Interface mutations in a minibinder designed against SPRY domain-containing protein 4-like

The starting design is a 74-residue minibinder that lays its first strand alongside a strand of its target and rests its second helix on the neighbouring surface. The target is SPRY domain-containing protein 4-like from Eutheria, and the sequence used may cover only one domain. All structures here are computer models, and every effect on binding is predicted by scoring the modelled interface, not measured.

Target sequence: LEKWREWAVVLADTVVTSGRHYWEVTVKRSQQFRIGVADVDISRDSCIGVDDRSWVFTYAQRKWHTMLVKEKTPVEGIGQPEKVGLLLDYEAQKLSLVDVSRIAVVHTLPSDFRGPVVPAFALWDGELLTHSGLEVPEGL

Starting binder sequence: GDDDDEDLPPNTTRIRRRKSRDGVYQRATRTVTQPDGSVVRLAEEAPRVDDGFFDRFERRFDRLYREELRRQRQ

Folding the sequences together gives this model.
Amino acid sequence: LEKWREWAVVLADTVVTSGRHYWEVTVKRSQQFRIGVADVDISRDSCIGVDDRSWVFTYAQRKWHTMLVKEKTPVEGIGQPEKVGLLLDYEAQKLSLVDVSRIAVVHTLPSDFRGPVVPAFALWDGELLTHSGLEVPEGL
Amino acid sequence: GDDDDEDLPPNTTRIRRRKSRDGVYQRATRTVTQPDGSVVRLAEEAPRVDDGFFDRFERRFDRLYREELRRQRQ
């Protein structure tokens, strides 16, 4: 579960170096996935969330956690929605998980961005859709 | 199985991974709207275990996107 090649990993082509960016993820029939950001030139040896060049929210065993350098912190209050949002604030060094139906931040992962990053997704099973080009919702 | 890949909303990437008796099915589809409003689309599948399929898909899509952008500027 730690090797890149064990997962379906996709990096988006939107390179972020500044500002606030928002995208949404729809997940169908998946028991295990990770969503977040990674350095644009991250090494493709370990999956996202394992080293210090990626910052993710992971879903496994019906539970959400943050994941950074293999360390996990529980994330509460989101359940198992089909769609979630991610809000990246580069200057604030934060990646936040958003409950789309409530338009509310559920959890914020402090992040140490040191260079250009891209949205990143890892899927173990099922289906995952990413929706980019969205404006930051009002109130966030 | 084929799905609604051709009906994906703009600026959407779909990835799918399923295990079956015949192997690990992997599929990726990405649709992006370029600045002039045109849409670039790529859909590919790998019917067997294929390490690096998604990495190659990303690179192929990026090339297609850039090639189309250059044609529009001519």

Binder residues N11, T13, I15 and R17 make backbone hydrogen bonds with target S132, T130, L128 and G126, respectively. Along this strand, binder I15 lies against target V10, L123 and L128, while binder R14 and R16 form salt bridges with target E127. From the helix, binder F54 covers target A8 and V10, and binder D55 and E58 pair with target R44. Mutations always refer to the binder. Each mutant is made from and compared with the current lead, initially the starting design.

F54→E is predicted to be very harmful. The phenylalanine in the second helix covers target A8 and V10, whereas the glutamate touches target V9 and forms a salt bridge with target R44. Binder I15 also loses contact with target L128, and binder E58 with target V10. The new ion pair apparently cannot make up for removing a hydrophobic side chain from this nonpolar patch. The starting design remains the current lead.

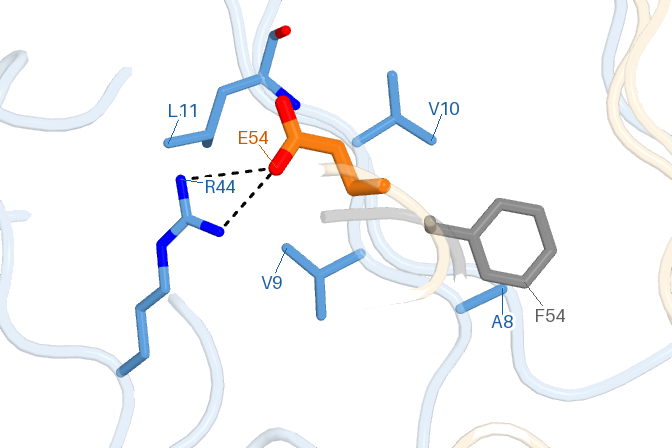
F54→E near target A8, V9, V10 and R44, with the old side chain in gray, the new one in orange and target residues in blue. Each close-up shows one of several predicted models, with close polar atoms joined by dashes; the description keeps to bonds found in a majority of the models.

With R17→Y + Q34→F, predicted affinity increases. In the first strand, the arginine hydrogen-bonds to the backbone of target E6 and W124 and lies against target W7 and A8. The tyrosine keeps only the A8 contact and the backbone pairing with target G126. Nearby, binder I15 exchanges target L128 for F121, and binder K19 bonds to the backbone of target E6. Position 34, in the second strand, has no lasting target contact in either form. An aromatic ring may suit the surface around target A8, although this pair alone cannot assign the credit. Both mutations enter the current lead.

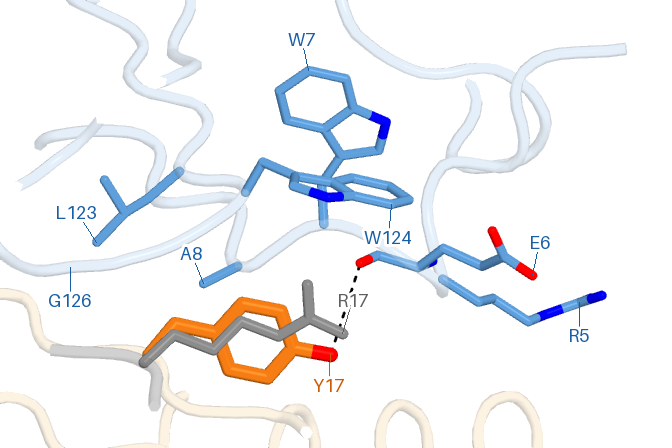
R17→Y beside target E6, W7, A8, W124 and G126.

N11→Y + R73→S gives a much poorer predicted binder. Position 11, in the loop before the first strand, keeps its backbone pairing with target S132, but a second hydrogen bond to that residue gives way to simple contact. The binder shifts, separating its I15 from target F121 and its K19 from target E6 and W124. Helix position 73 is off the interface before and after. The bulky ring may disturb the end of the strand pairing, but the two effects are not separated. Neither mutation is kept.

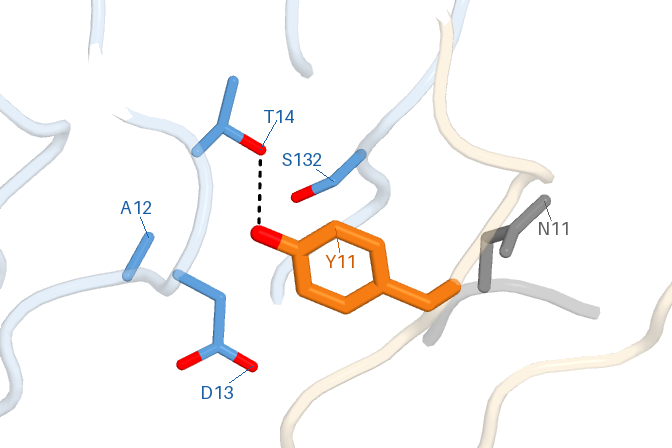
N11→Y near target A12, D13 and S132.

R16→Y + D55→E is predicted to be harmless, with no clear gain. Strand residue R16 gives up its salt bridge with target E127, and the tyrosine only grazes target L123, G126 and E127. Either acid at helix position 55 just brushes target R5. The lost salt bridge seems dispensable, perhaps because binder R14 also pairs with target E127. The current lead is unchanged.

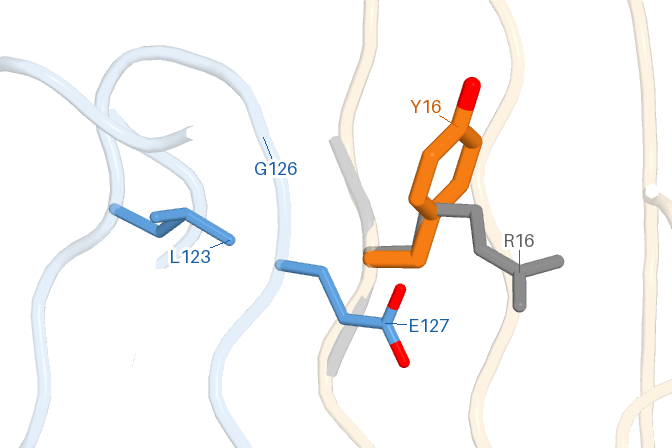
R16→Y next to target L123, G126 and E127.

I15→R + V32→R is expected to hurt severely. The mutant cannot be placed reliably on the target, so its contacts are unknown. In the current lead, I15 sits against target V10, F121 and L123 in the middle of the paired strand, while V32, in the second strand, makes no persistent target contact. A long, charged side chain in that hydrophobic cluster is a likely cause, though the arginine at 32 could also disturb the binder's own sheet. The pair is discarded.

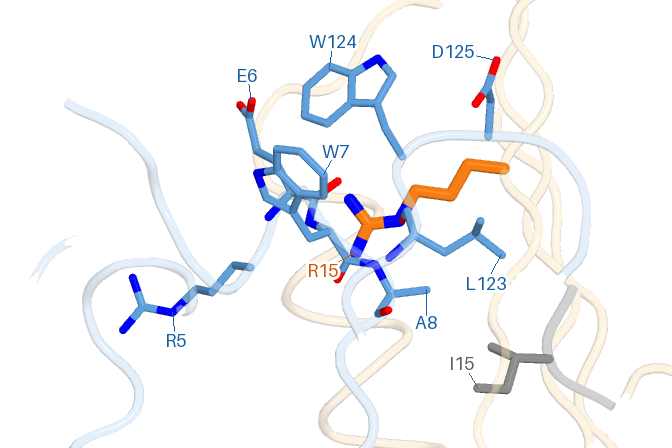
I15→R, with the mutant laid onto the earlier design's pose, near target A8, L123 and W124.

The mutant T13→G + R66→E is far inferior by the score. Strand residue T13 pairs through its backbone with target T130; the glycine loses that pairing and bonds to target S132 instead. Helix position 66 stays clear of the target. Threonine favors an extended strand and glycine is very flexible, so a loosened strand is a reasonable inference, although the charge reversal at 66 may contribute. Neither is carried forward.

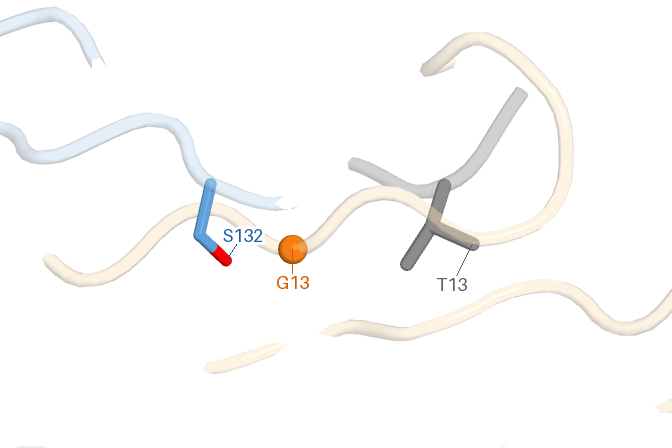
T13→G near target S132, with the old binder laid onto the new pose.

R30→L is predicted to be helpful. This second-strand residue only skims target V10, as either arginine or leucine. Elsewhere, binder D51 gains a salt bridge with target R5, and binder K19 loses its contacts with target E6 and W124. The direct contacts do not explain the gain; possibly an uncharged, hydrophobic residue sits more comfortably beside the target's nonpolar patch. L30 joins the current lead.

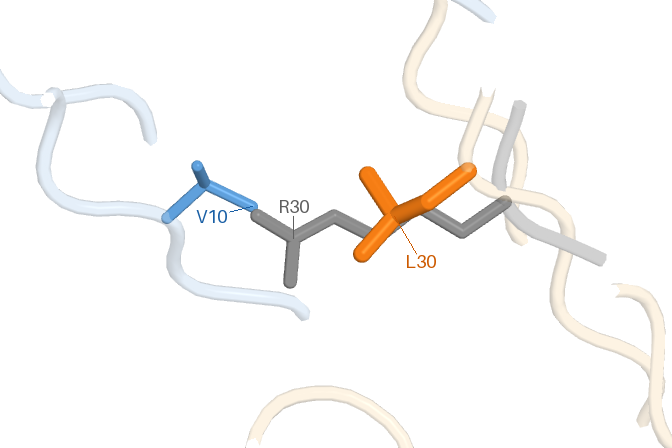
R30→L beside target V10, with the old binder laid onto the new pose.

Predicted affinity is essentially unchanged by D4→N + R18→I. Position 4, in the first helix, does not engage the target. Strand residue R18 lies near the like charge of target R29, and isoleucine removes that pairing without adding a contact. Binder D51 also loses its salt bridge with target R5, which suggests that this bridge matters little. The mutant is not adopted.

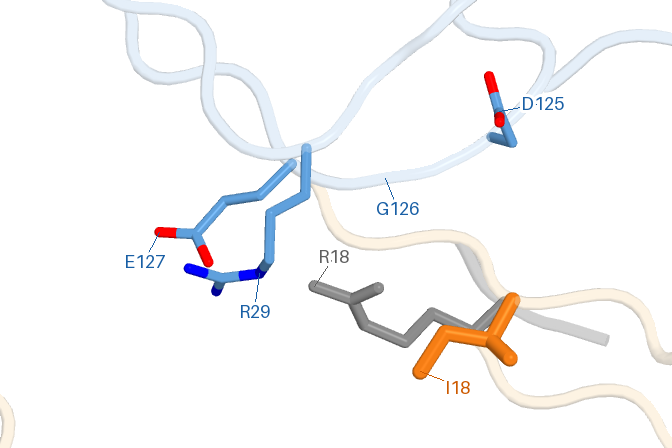
R18→I near target R29, D125 and E127.

R18→K alone is expected neither to help nor to hurt. The lysine keeps the positive charge but has no stable target contact, and binder R16 is no longer close to target R29 either. Any repulsion from that target arginine therefore appears weak. The current lead retains R18.

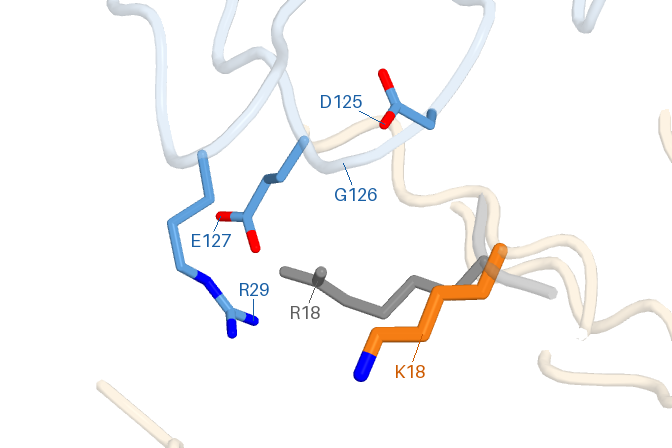
R18→K near target R29, G126 and E127.

D3→E scores about level with the current lead. The aspartate in the first helix has no lasting target contact, while the longer glutamate reaches target R29 to form a salt bridge. An ion pair at the rim may gain little over leaving both charges in water. The mutation is not kept.

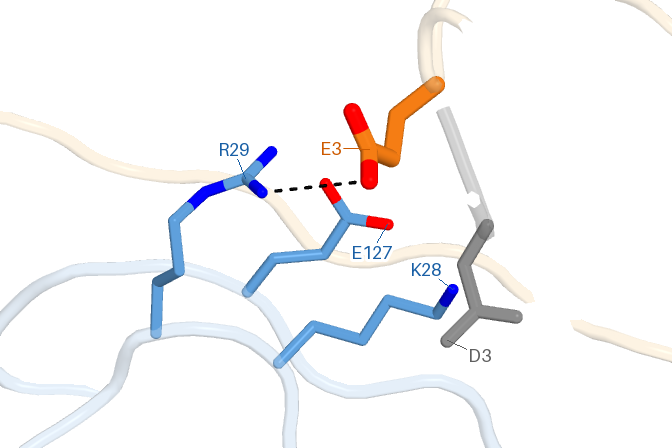
D3→E near target K28, R29 and E127, with the old binder laid onto the new pose.

For the reversion Y17→R, predicted affinity decreases sharply. Both residues touch target A8 and pair with the backbone of target G126. The arginine adds contact with target L123 and hydrogen bonds to the backbone of target E6, L123 and W124, while binder D51 loses its bridge to target R5. The extra bonds may fail to repay the cost of stripping water from a charged group and immobilizing a flexible chain. Because F34 is still present, this mutant isolates position 17 and supports tyrosine as a source of the earlier gain. Y17 stays.

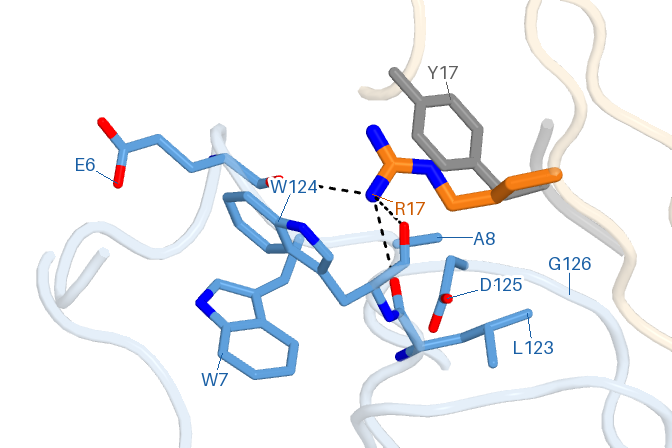
Y17→R among target E6, A8, L123, W124 and G126.

D51→Q is predicted to be neutral. This loop residue trades its salt bridge with target R5 for a hydrogen bond to target E6, while still lying against target R5. The site seems to accept either a charged or an uncharged polar group. The current lead keeps D51.

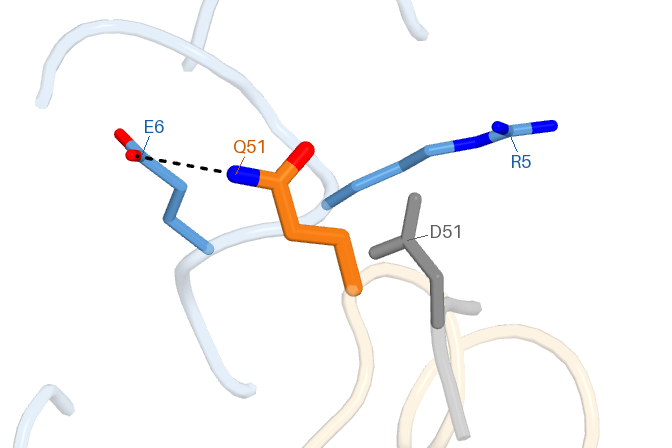
D51→Q beside target R5 and E6.

R18→Y + F54→L is neither a better nor a poorer predicted binder. The tyrosine at 18 finds no regular partner on the target. At helix position 54, contact moves from target A8, V9 and V10 to target R5, E6, W7 and A8, and binder I15 picks up target A8 and L128. Set beside the glutamate result, this suggests that position 54 needs hydrophobic character more than an aromatic ring. The pair is not retained.

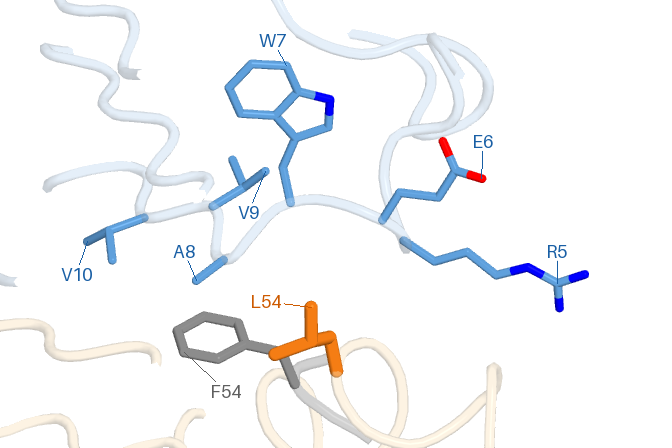
F54→L along target residues R5 to V10.

G1→Y + D4→E leaves predicted affinity about where it was. Both positions lie near the binder's N terminus and remain off the interface. Binder K19 regains target E6 and W124, and binder D51 loses its bridge to target R5, with no net effect. The current lead stands.

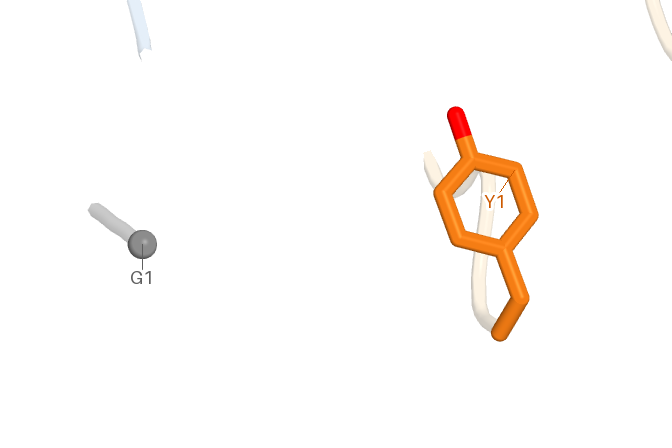
G1→Y, with the old binder laid onto the new pose and no target residue close enough to be drawn.

D55→E, now on its own, is predicted to be harmless. The aspartate in the second helix makes only glancing contact with target W4 and R5, whereas the glutamate forms a salt bridge with target R5. As at position 3, an added peripheral ion pair brings no evident benefit, and D55 is retained.

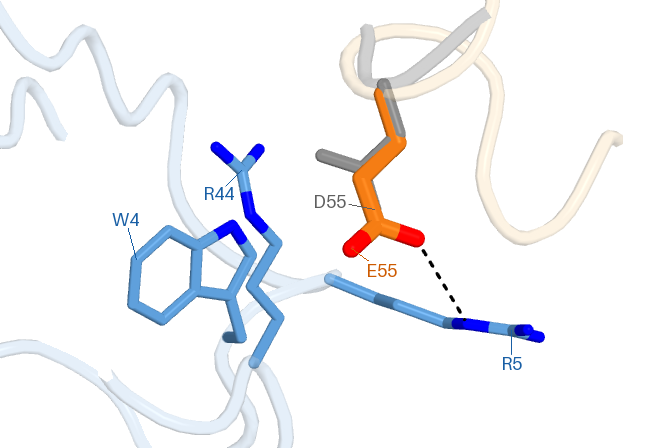
D55→E near target W4, R5 and R44.

G23→D + E58→R is superior by the score. Loop position 23 is out of contact in both forms. In the second helix, E58 by now only brushes target V9; the arginine hydrogen-bonds to the backbone of target R44, despite approaching the like charge of target R5. The binder settles into a different pose, where its T12 meets target H131 and its Y17 gains target L123 and a bond to the backbone of target E6. Binder F54 leaves target A8 and V10, and binder D51 loses its bridge to target R5. The gain may come from this reseating, and neither mutation can be credited alone. Both are kept.

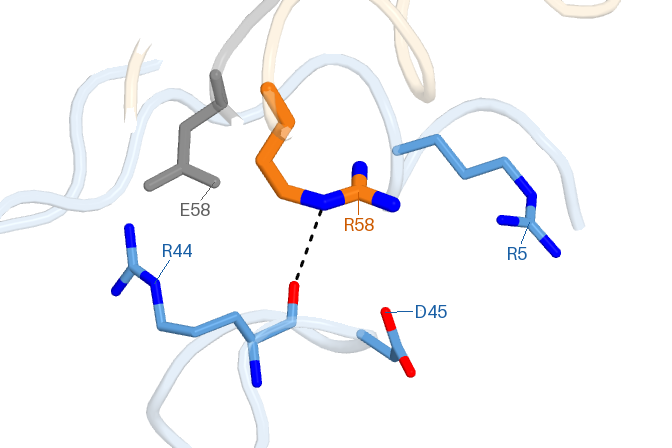
E58→R near target R5, R44 and D45, with the old binder laid onto the new pose.

The best design overall is this last mutant, which carries R17→Y + G23→D + R30→L + Q34→F + E58→R. It is a far better predicted binder than the starting design, and its interface is modelled with confidence.

Final binder sequence: GDDDDEDLPPNTTRIRYRKSRDDVYQRATLTVTFPDGSVVRLAEEAPRVDDGFFDRFRRRFDRLYREELRRQRQ

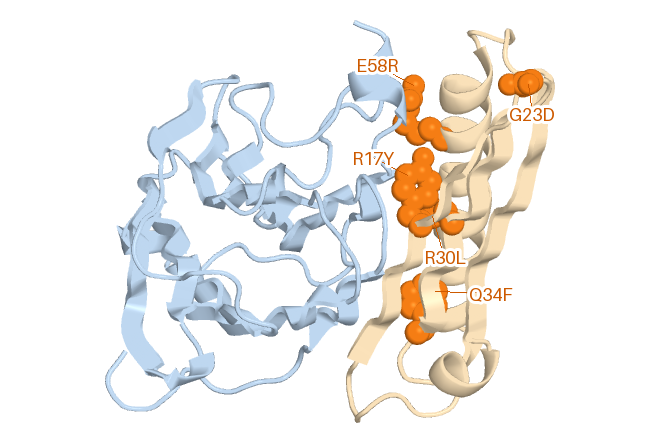
The final complex, with the target in pale blue, the binder in pale orange and side chains that differ from the start as orange spheres.

For this target, the predictions favor a binder strand whose positions 11, 13, 15 and 17 pair with the backbone of target S132, T130, L128 and G126. They favor keeping asparagine at 11 and strand-forming threonine at 13, with hydrophobic isoleucine at 15 against target V10, F121 and L123, although these positions were changed only in double mutants. Single mutants support tyrosine over arginine at 17, beside target A8, L123 and W124, and leucine over arginine at 30, which touches target A8 in the final model. Position 54 appears to need a hydrophobic side chain, either phenylalanine or leucine. Arginine at 58, reaching the backbone of target R44, is favored in combination with aspartate at 23. The final model also has binder V32 and Y65 covering target V10, binder K19 and R21 pairing with target E6, and binder D62 pairing with target R44, but the value of these contacts is untested.

The predictions argue against charged residues at 17 and 54 and, less directly, against arginine at 15 or 32, glycine at 13 and a bulky ring at 11. Positions 16, 18, 51 and 55 and the N terminus tolerate the changes tried. Extra salt bridges at the rim offer little expected benefit compared with an intact paired strand and well-covered nonpolar surface.